The target is a bacterial toxin.

Target sequence: MKPFNWNHIKNQQLIEDRQISFEDILFFIQKGRLLDDIEHPNKTKYLNQRVFVVEVDEYAYLVPYIESDNEIFLKTVIPSRKATKQYLGGKS

Starting nanobody, numbered sequentially along the chain: QVQLQESGGGLVQAGGSLTLSCAVSGLISDIYSVGWFRQAPGKEREFVAAIKWLGGVTYYTDSVKGRFTISRDNAKNTVFLQMNSLKPEDTAVYYCAADTKGRIRVFSSESDVDYWGQGTQVTVSS

Predicted starting complex, target first:
């Protein structure tokens, strides 16, 4: 898999606001918690963006990303109630 | 599959400083976070400080904030607890602890610990 990268100021904001980091996302993907890799639902605004669906501590998170030739660039981390129901079968 | 070995404990006067070390070995790739708990005589073991292995985010219990600093030497797989401005109430056996399951709220209780060290005694005299 290509190396992952992200904006470090955004990462600090995620840590402060949501208590989750892009490093956490890497850890959980490496531990086999990547549930899906899908097209961004808003294709007209976010052409060329995809979304990782990642299980973190029994909850599903959406991680929009852009893949280039050299890297996977993570954009943000969004907790998702809808994805949690869809992928984890209503696990609390 | 993870082994933790503490060192650096001892006797120190109030106001003094000590550095505890925790050498981490075994299946390092499984480690989410490493931290310290302590148990004073007649008390339950309590959380002191933790550091996430990736990214280095740190956490402290309120009674040690500003006095204790947790850090990690990436080259040697060693976690340090720098303890400054020590008080008699810091007297305890200090245990290194590891989480290998990835609990986002690091070490909210002892049940979140997957591996323990043997403990090292810290005694702070008046």
């Amino acid at each position: 898999m290509k190396p992952f990268n992200w904006n470090h100021i955004k990462n600090q904001q995620l840590i402060e606001d949501r208590q989750i980091s892009f490093e956490d996302i890497l850890f959980f993907i490496q531990k086999g918690r990547l549930l899906d890799d899908i097209e961004h639902p808003n294709k007209t605004k976010y052409l060329n963006q995809r979304v990782f669906v990642v299980e973190v501590d029994e909850y599903a998170y959406l991680v929009p990303y852009i893949e280039s030739d050299n890297e996977i660039f993570l954009k943000t981390v969004i907790p998702s109630r809808k994805a949690t129901k869809q992928y984890l079968g209503g696990k609390s | 599959q993870v082994q933790l070995q503490e060192s650096g404990g001892g006797l120190v006067q109030a106001g003094g400083s000590l550095t505890l070390s925790c050498a981490v070995s075994g299946l390092i790739s499984d480690i989410y976070s490493v931290g310290w708990f302590r148990q004073a005589p007649g008390k339950e073991r309590e959380f002191v400080a933790a550091i996430k292995w990736l990214g280095g985010v740190t956490y402290y219990t309120d009674s040690v904030k500003g006095r204790f600093t947790i850090s990690r030497d990436n080259a040697k797989n060693t976690v340090f607890l720098q303890m400054n401005s020590l008080k008699p109430e810091d007297t305890a056996v200090y245990y290194c602890a590891a989480d290998t399951k990835g609990r986002i709220r690091v070490f909210s209780s002892e049940s979140d610990v997957d591996y323990w060290g043997q403990g090292t005694q810290v005694t702070v005299s008046s």

All structures here are computed, and every effect on binding is a prediction drawn from them rather than a measurement.

The first mutant changed tyrosine 32 to leucine in the nanobody's CDR1 loop, and the swap was predicted to be severely damaging relative to the starting design, which served as the reference. Tyr32 had hydrogen-bonded to the toxin's Asp24 and rested against both that residue and Phe27, on the face of a helix. With leucine, no reliable binding pose emerged. Leucine has neither a ring nor a hydrogen-bonding group, and either loss could have mattered.

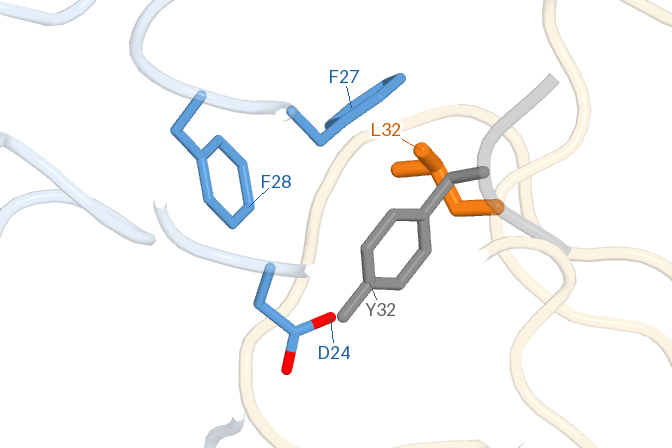
Tyrosine 32 to leucine near the toxin's Asp24, Phe27 and Phe28, with the old side chain gray, the new one orange and toxin residues blue. These views use one predicted model apiece and draw its polar contacts as dashes; the description keeps to bonds found in a majority of the models.

Changing glycine 55 to aspartate in CDR2 increased predicted affinity. Glycine had only grazed the toxin's Glu23, whereas aspartate lay against Glu23 and Ser21 and formed a hydrogen bond with the serine. Nearby, the nanobody's Val57 gained contact with the toxin's Ile15. These gains apparently outweighed the cost of placing a negative charge near the toxin's Glu23 and Asp24. This mutant became the reference.

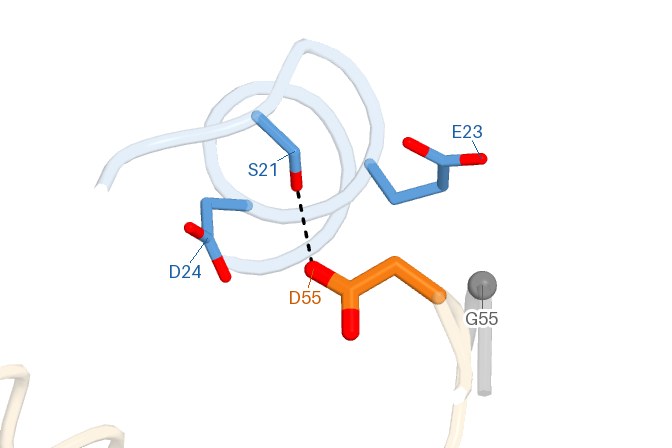
Glycine 55 to aspartate, with the toxin's Ser21, Glu23 and Asp24.

When isoleucine 31 was changed to tyrosine in CDR1, the modelled interface deteriorated sharply. Isoleucine had made only marginal contact with the toxin's Phe27, yet the mutant could not be placed with confidence. So small a contact did not explain the result, though the larger ring may have disturbed the loop that also carries Tyr32.

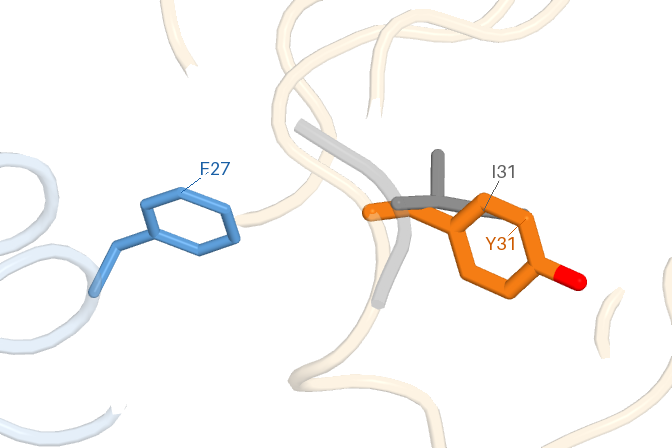
Isoleucine 31 to tyrosine, with the toxin's Phe27.

A triple mutant combined isoleucine 31 to tyrosine, aspartate 55 to tyrosine and, in CDR3, isoleucine 104 to methionine. Predicted affinity decreased steeply. No dependable pose remained to preserve Asp55's bond to the toxin's Ser21 or Ile104's packing against the toxin's Val56 and Asp57. Because Tyr31 had been so harmful alone, the result said little about the other two swaps.

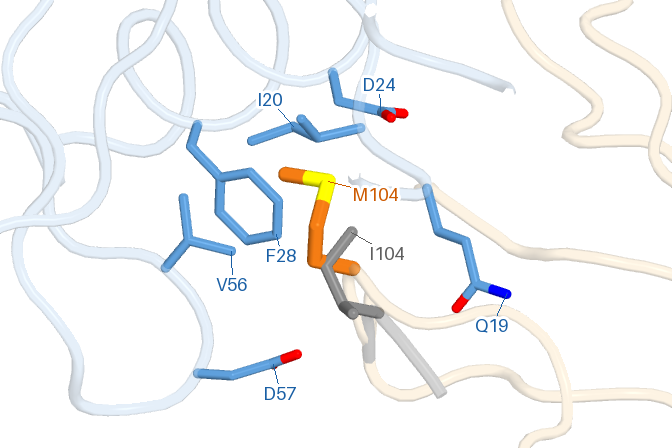
Isoleucine 104 to methionine, with the toxin's Ile20, Phe28, Val56 and Asp57.

Isoleucine 104 to proline was predicted to be damaging. Proline still lay against the toxin's Asp57 but lost contact with Val56, on a strand. Its compact ring probably could not reach that hydrophobic surface, and proline also restricts the backbone and lacks an amide hydrogen to donate.

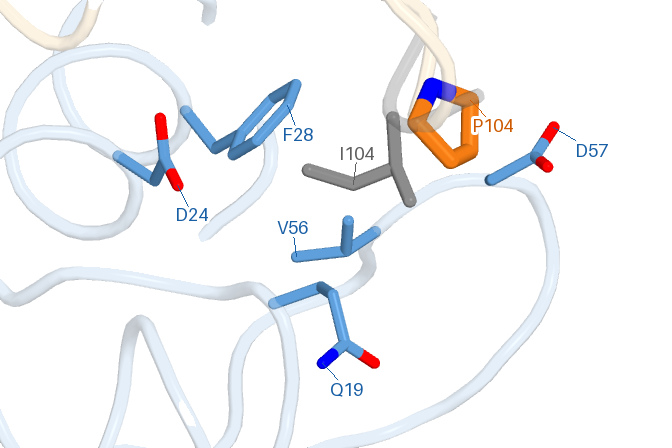
Isoleucine 104 to proline, with the toxin's Phe28, Val56 and Asp57.

Tyrosine 32 to leucine was tried again, now alongside Asp55, and predicted affinity decreased greatly. Once more the pose became uncertain, so the added CDR2 contacts did not appear to compensate for losing tyrosine's hold on the toxin's Asp24 and Phe27.

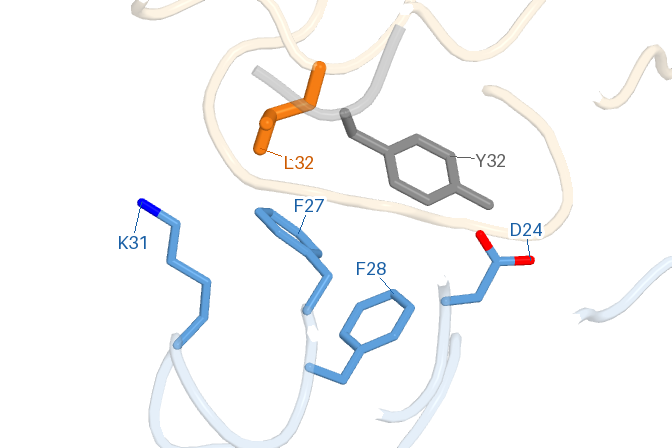
Tyrosine 32 to leucine, with the toxin's Asp24, Phe27, Phe28 and Lys31.

With glycine 102 changed to phenylalanine in CDR3, the modelled interface deteriorated severely. Glycine had brushed the toxin's Phe27, Phe28 and Asp57. Although an aromatic ring can pair well with other phenylalanines, this mutant had no credible pose, suggesting that there was too little room or that the loop needed glycine's backbone freedom.

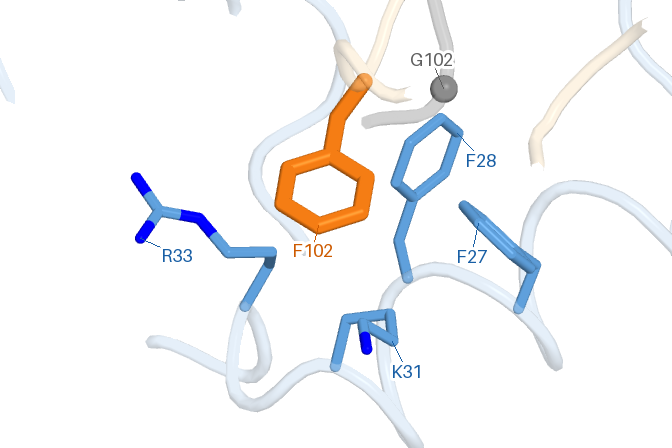
Glycine 102 to phenylalanine, with the toxin's Phe27, Phe28, Lys31 and Arg33.

Glycine 102 to methionine was predicted to be highly damaging. Methionine is slimmer and more flexible than phenylalanine, but it too left the binding position unresolved. The difficulty beside the toxin's Phe27 and Phe28 therefore seemed to go beyond the rigidity of a ring.

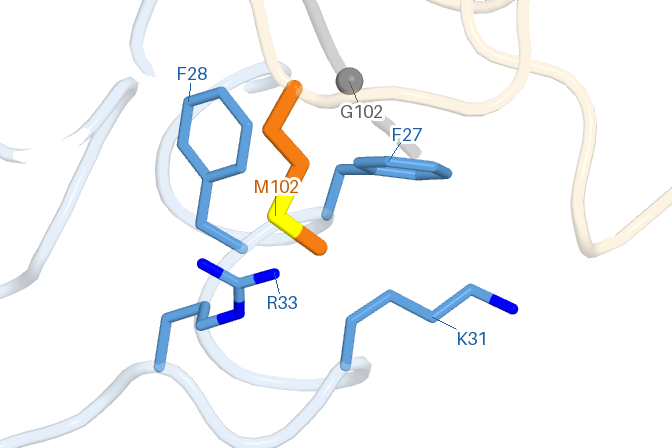
Glycine 102 to methionine, with the toxin's Phe27, Phe28, Lys31 and Arg33.

Changing tyrosine 32 to glycine brought a large decrease in predicted affinity. The swap removed the whole side chain that had engaged the toxin's Asp24 and Phe27, and no trustworthy complex was obtained. Lost contacts and a looser CDR1 were both plausible causes.

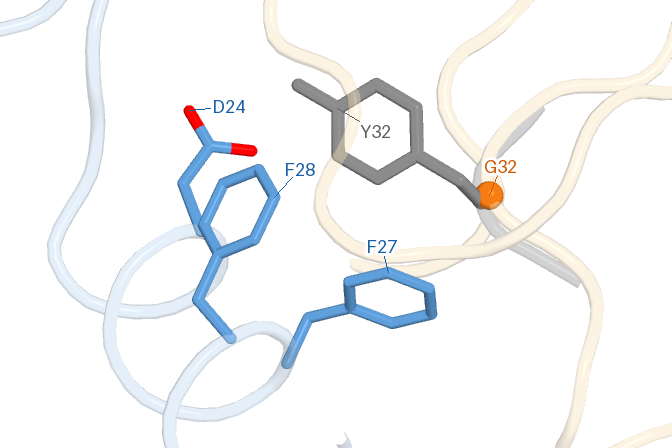
Tyrosine 32 to glycine, overlaid on the reference pose, with the toxin's Asp24, Phe27 and Phe28.

Three CDR2 swaps were made together: leucine 54 to phenylalanine, aspartate 55 to glycine and valine 57 to isoleucine. The modelled interface deteriorated drastically. In the reference, these residues had met the toxin's Glu23, Ser21 and Ile15, respectively, but the mutant lacked a convincing pose. Glycine at 55 had supported binding in the starting model, so the enlarged side chains may have contributed, although neither was tested alone.

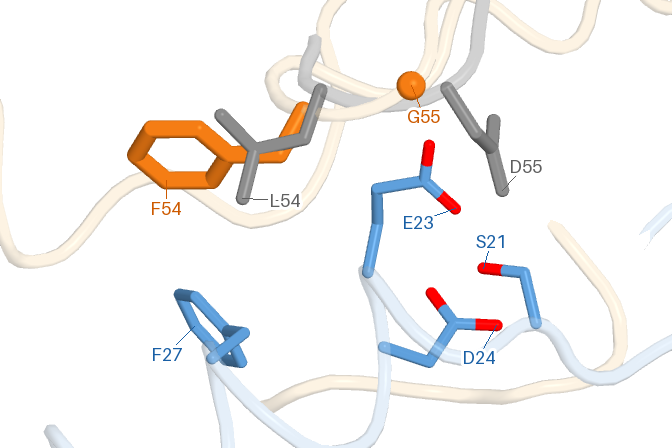
Aspartate 55 to glycine and leucine 54 to phenylalanine, with the toxin's Ser21, Glu23, Asp24 and Phe27.

Predicted affinity decreased sharply when tyrosine 32 was changed to isoleucine. As with leucine, the nanobody could not be positioned reliably. A branched hydrocarbon can neither donate a hydrogen bond to the toxin's Asp24 nor present a flat ring to Phe27, so hydrophobicity alone seemed insufficient.

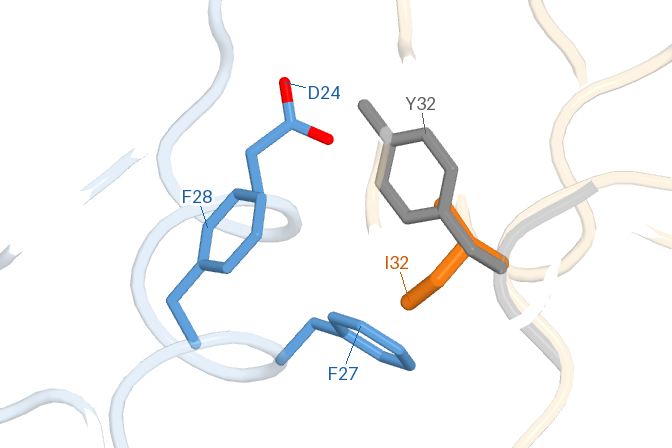
Tyrosine 32 to isoleucine, overlaid on the reference pose, with the toxin's Asp24, Phe27 and Phe28.

Tyrosine 32 to histidine was predicted to be damaging, though less so than the earlier swaps at this position. Histidine kept the hydrogen bond to the toxin's Asp24 and the contact with Phe27, but no longer packed against Asp24. Elsewhere, the nanobody's Arg103 gained a salt bridge to the toxin's Asp57 and Ile104 reached the toxin's Tyr61, while Asp55 lost its packing against the toxin's Ser21. A ring that can donate a hydrogen bond seemed to preserve the pose, with the larger tyrosine fitting better.

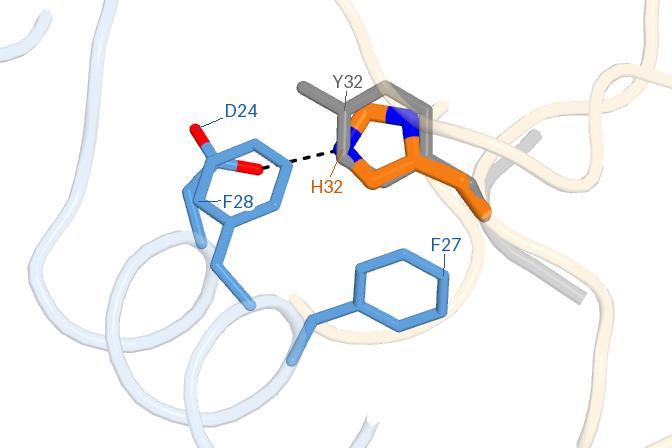
Tyrosine 32 to histidine, with the toxin's Asp24, Phe27 and Phe28.

Changing arginine 105 to tyrosine in CDR3 made the modelled interface deteriorate greatly. Arginine had scarcely met the toxin's Asp57, so direct contacts did not account for the uncertain pose that followed. Its positive charge may have helped near this acidic surface, or it may have supported the loop's shape.

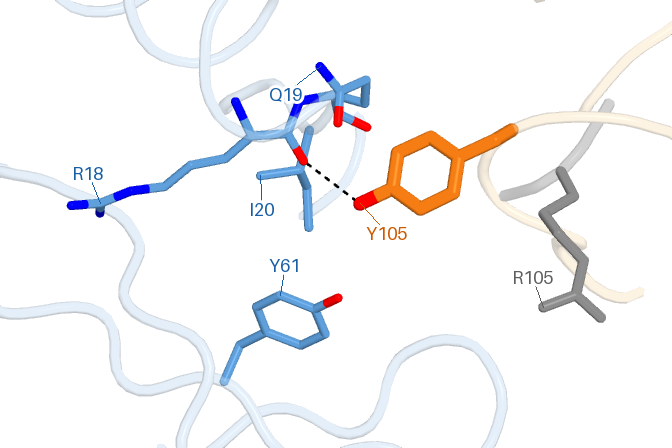
Arginine 105 to tyrosine, with the toxin's Arg18, Gln19, Ile20 and Tyr61.

Glycine 102 to leucine caused a steep decrease in predicted affinity, again without a well-defined pose. Aromatic, flexible and branched side chains had now all fared alike. Glycine's light contact with the toxin's Phe27, Phe28 and Asp57 probably reflected a tight space or a constrained turn.

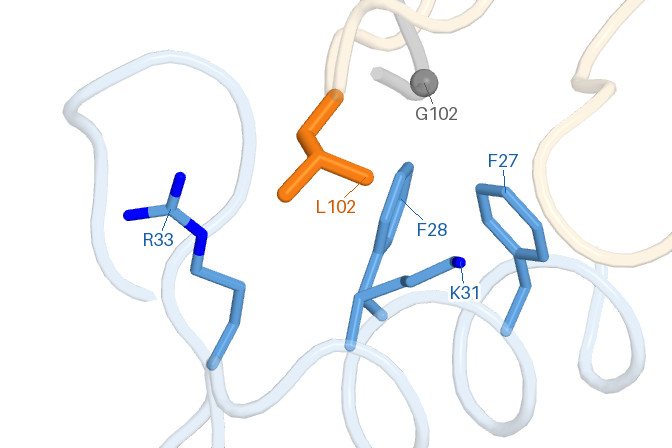
Glycine 102 to leucine, with the toxin's Phe27, Phe28, Lys31 and Arg33.

The combination of isoleucine 31 to threonine, tyrosine 32 to aspartate and valine 57 to glycine was predicted to be severely damaging. No reliable complex emerged. Aspartate could have been repelled by the toxin's Asp24, glycine removed the side chain that met the toxin's Ile15, and threonine added polarity beside the toxin's Phe27. Their separate effects could not be distinguished.

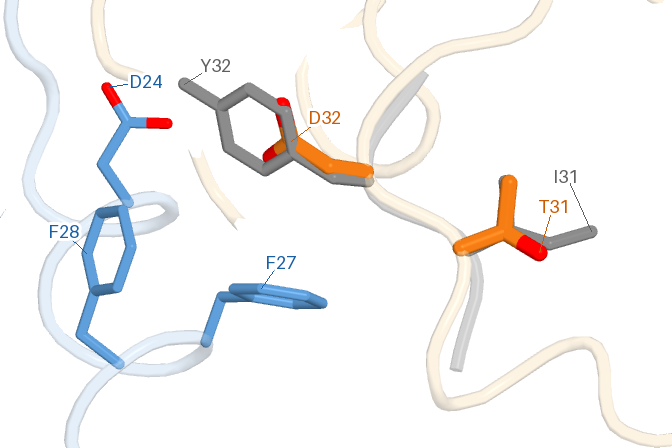
Tyrosine 32 to aspartate and isoleucine 31 to threonine, overlaid on the reference pose, with the toxin's Asp24, Phe27 and Phe28.

When aspartate 55 to tyrosine was tested alone, the modelled interface deteriorated sharply. The swap removed the negative charge near the toxin's Glu23 and Asp24, but also the carboxylate that had bonded to Ser21, and the pose became indeterminate. Since glycine had been accommodated here, the ring's bulk was a likelier cause than the lost bond alone.

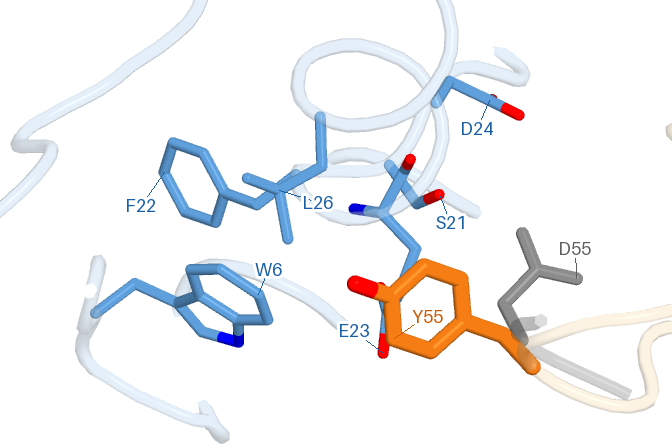
Aspartate 55 to tyrosine, overlaid on the reference pose, with the toxin's Trp6, Ser21, Glu23 and Asp24.

Isoleucine 104 to leucine was predicted to be advantageous. Leucine kept the hydrophobic contact with the toxin's Val56, and packing against Asp57 gave way to a backbone hydrogen bond with that residue. Leucine is the same size as isoleucine but branches farther from the main chain, which may have let the loop settle into this arrangement. The mutant, carrying Asp55 and Leu104, became the reference.

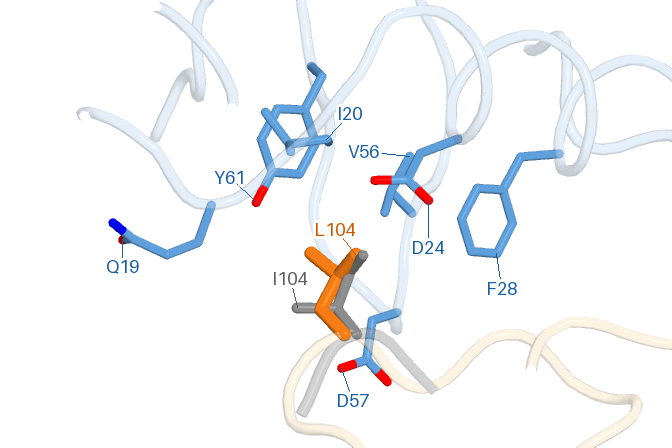
Isoleucine 104 to leucine, with the toxin's Ile20, Asp24, Val56 and Asp57.

Aspartate 55 to glutamate was combined with two CDR3 swaps, lysine 101 to arginine and arginine 103 to serine, and predicted affinity increased. Glutamate kept aspartate's contacts, including the bond to the toxin's Ser21, and remained near the like charges of Glu23 and Asp24. Arg101, like the lysine before it, only skimmed the toxin's Phe27 and Phe28. Ser103 hydrogen-bonded to the toxin's Asp57, which arginine had hardly reached, and Leu104 gained packing against the toxin's Ile20 and Asp24. A closer CDR3 fit was a plausible explanation, but no single swap could be credited. All three were carried into the new reference.

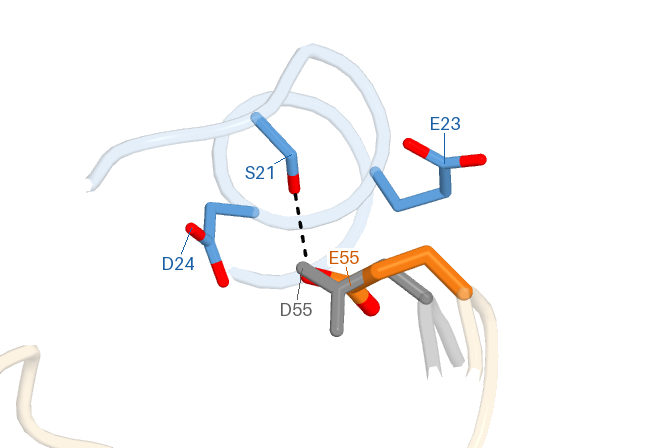
Aspartate 55 to glutamate, with the toxin's Ser21, Glu23 and Asp24.

Another mutant joined aspartate 30 to serine in CDR1 with tyrosine 32 to phenylalanine and leucine 104 to tyrosine. Predicted affinity decreased greatly, and the pose was no longer dependable. Serine could not maintain Asp30's salt bridge to the toxin's Lys31, and phenylalanine lacked the hydroxyl that had bonded to the toxin's Asp24. Tyrosine may also have crowded the space leucine filled among the toxin's Ile20, Asp24 and Val56. Any of these could have contributed.

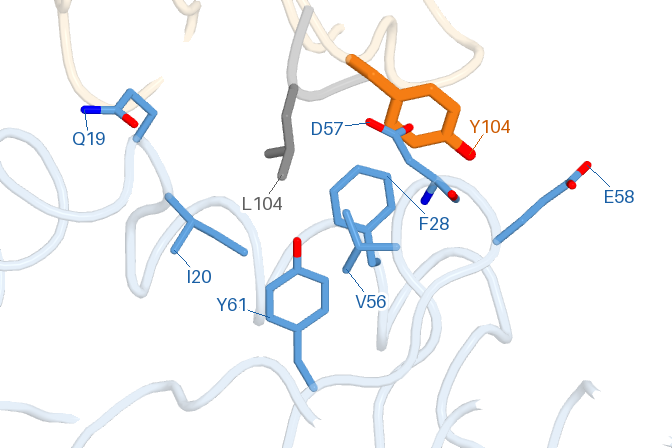
Leucine 104 to tyrosine, overlaid on the reference pose, with the toxin's Ile20, Phe28, Val56 and Asp57.

The best design overall was thus the reference carrying Glu55, Arg101, Ser103 and Leu104. Its modelled interface was confidently placed and greatly improved over the start.

Final sequence: QVQLQESGGGLVQAGGSLTLSCAVSGLISDIYSVGWFRQAPGKEREFVAAIKWLEGVTYYTDSVKGRFTISRDNAKNTVFLQMNSLKPEDTAVYYCAADTRGSLRVFSSESDVDYWGQGTQVTVSS

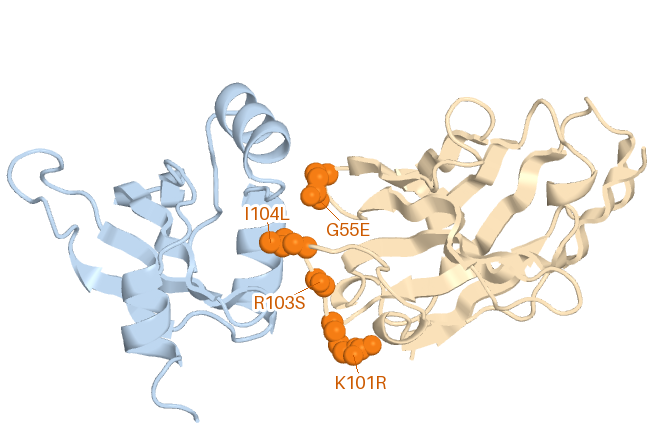
The final complex, with the toxin pale blue, the nanobody pale orange and the side chains that differ from the start as orange spheres.

Against this toxin, the predictions favored a binder anchored on the helix bearing Glu23, Asp24, Phe27, Phe28 and Lys31. The nanobody's position 32 called for a ring able to donate a hydrogen bond, preferably tyrosine, to engage the toxin's Asp24 while covering its phenylalanines. Around it, the nanobody's Asp30 and Lys52 formed salt bridges with the toxin's Lys31 and Asp24, respectively, and the backbone of the nanobody's Thr100 also bonded to Lys31, although none of these was tested alone.

In CDR2, the models favored aspartate or glutamate at 55 to bond with the toxin's Ser21, despite the neighboring acids, with Leu54 and Val57 resting on the toxin's Glu23 and Ile15. In CDR3, they favored leucine at 104 against the toxin's Ile20 and Val56, with its backbone and the small polar Ser103 bonding to the toxin's Asp57. They argued against aliphatic residues or glycine at the nanobody's position 32, large hydrophobic residues in place of Gly102, proline at 104, and tyrosine at 31, 55 or 105. Even where a residue hardly met the toxin, a bulky hydrophobic or aromatic replacement could be severely damaging to predicted binding.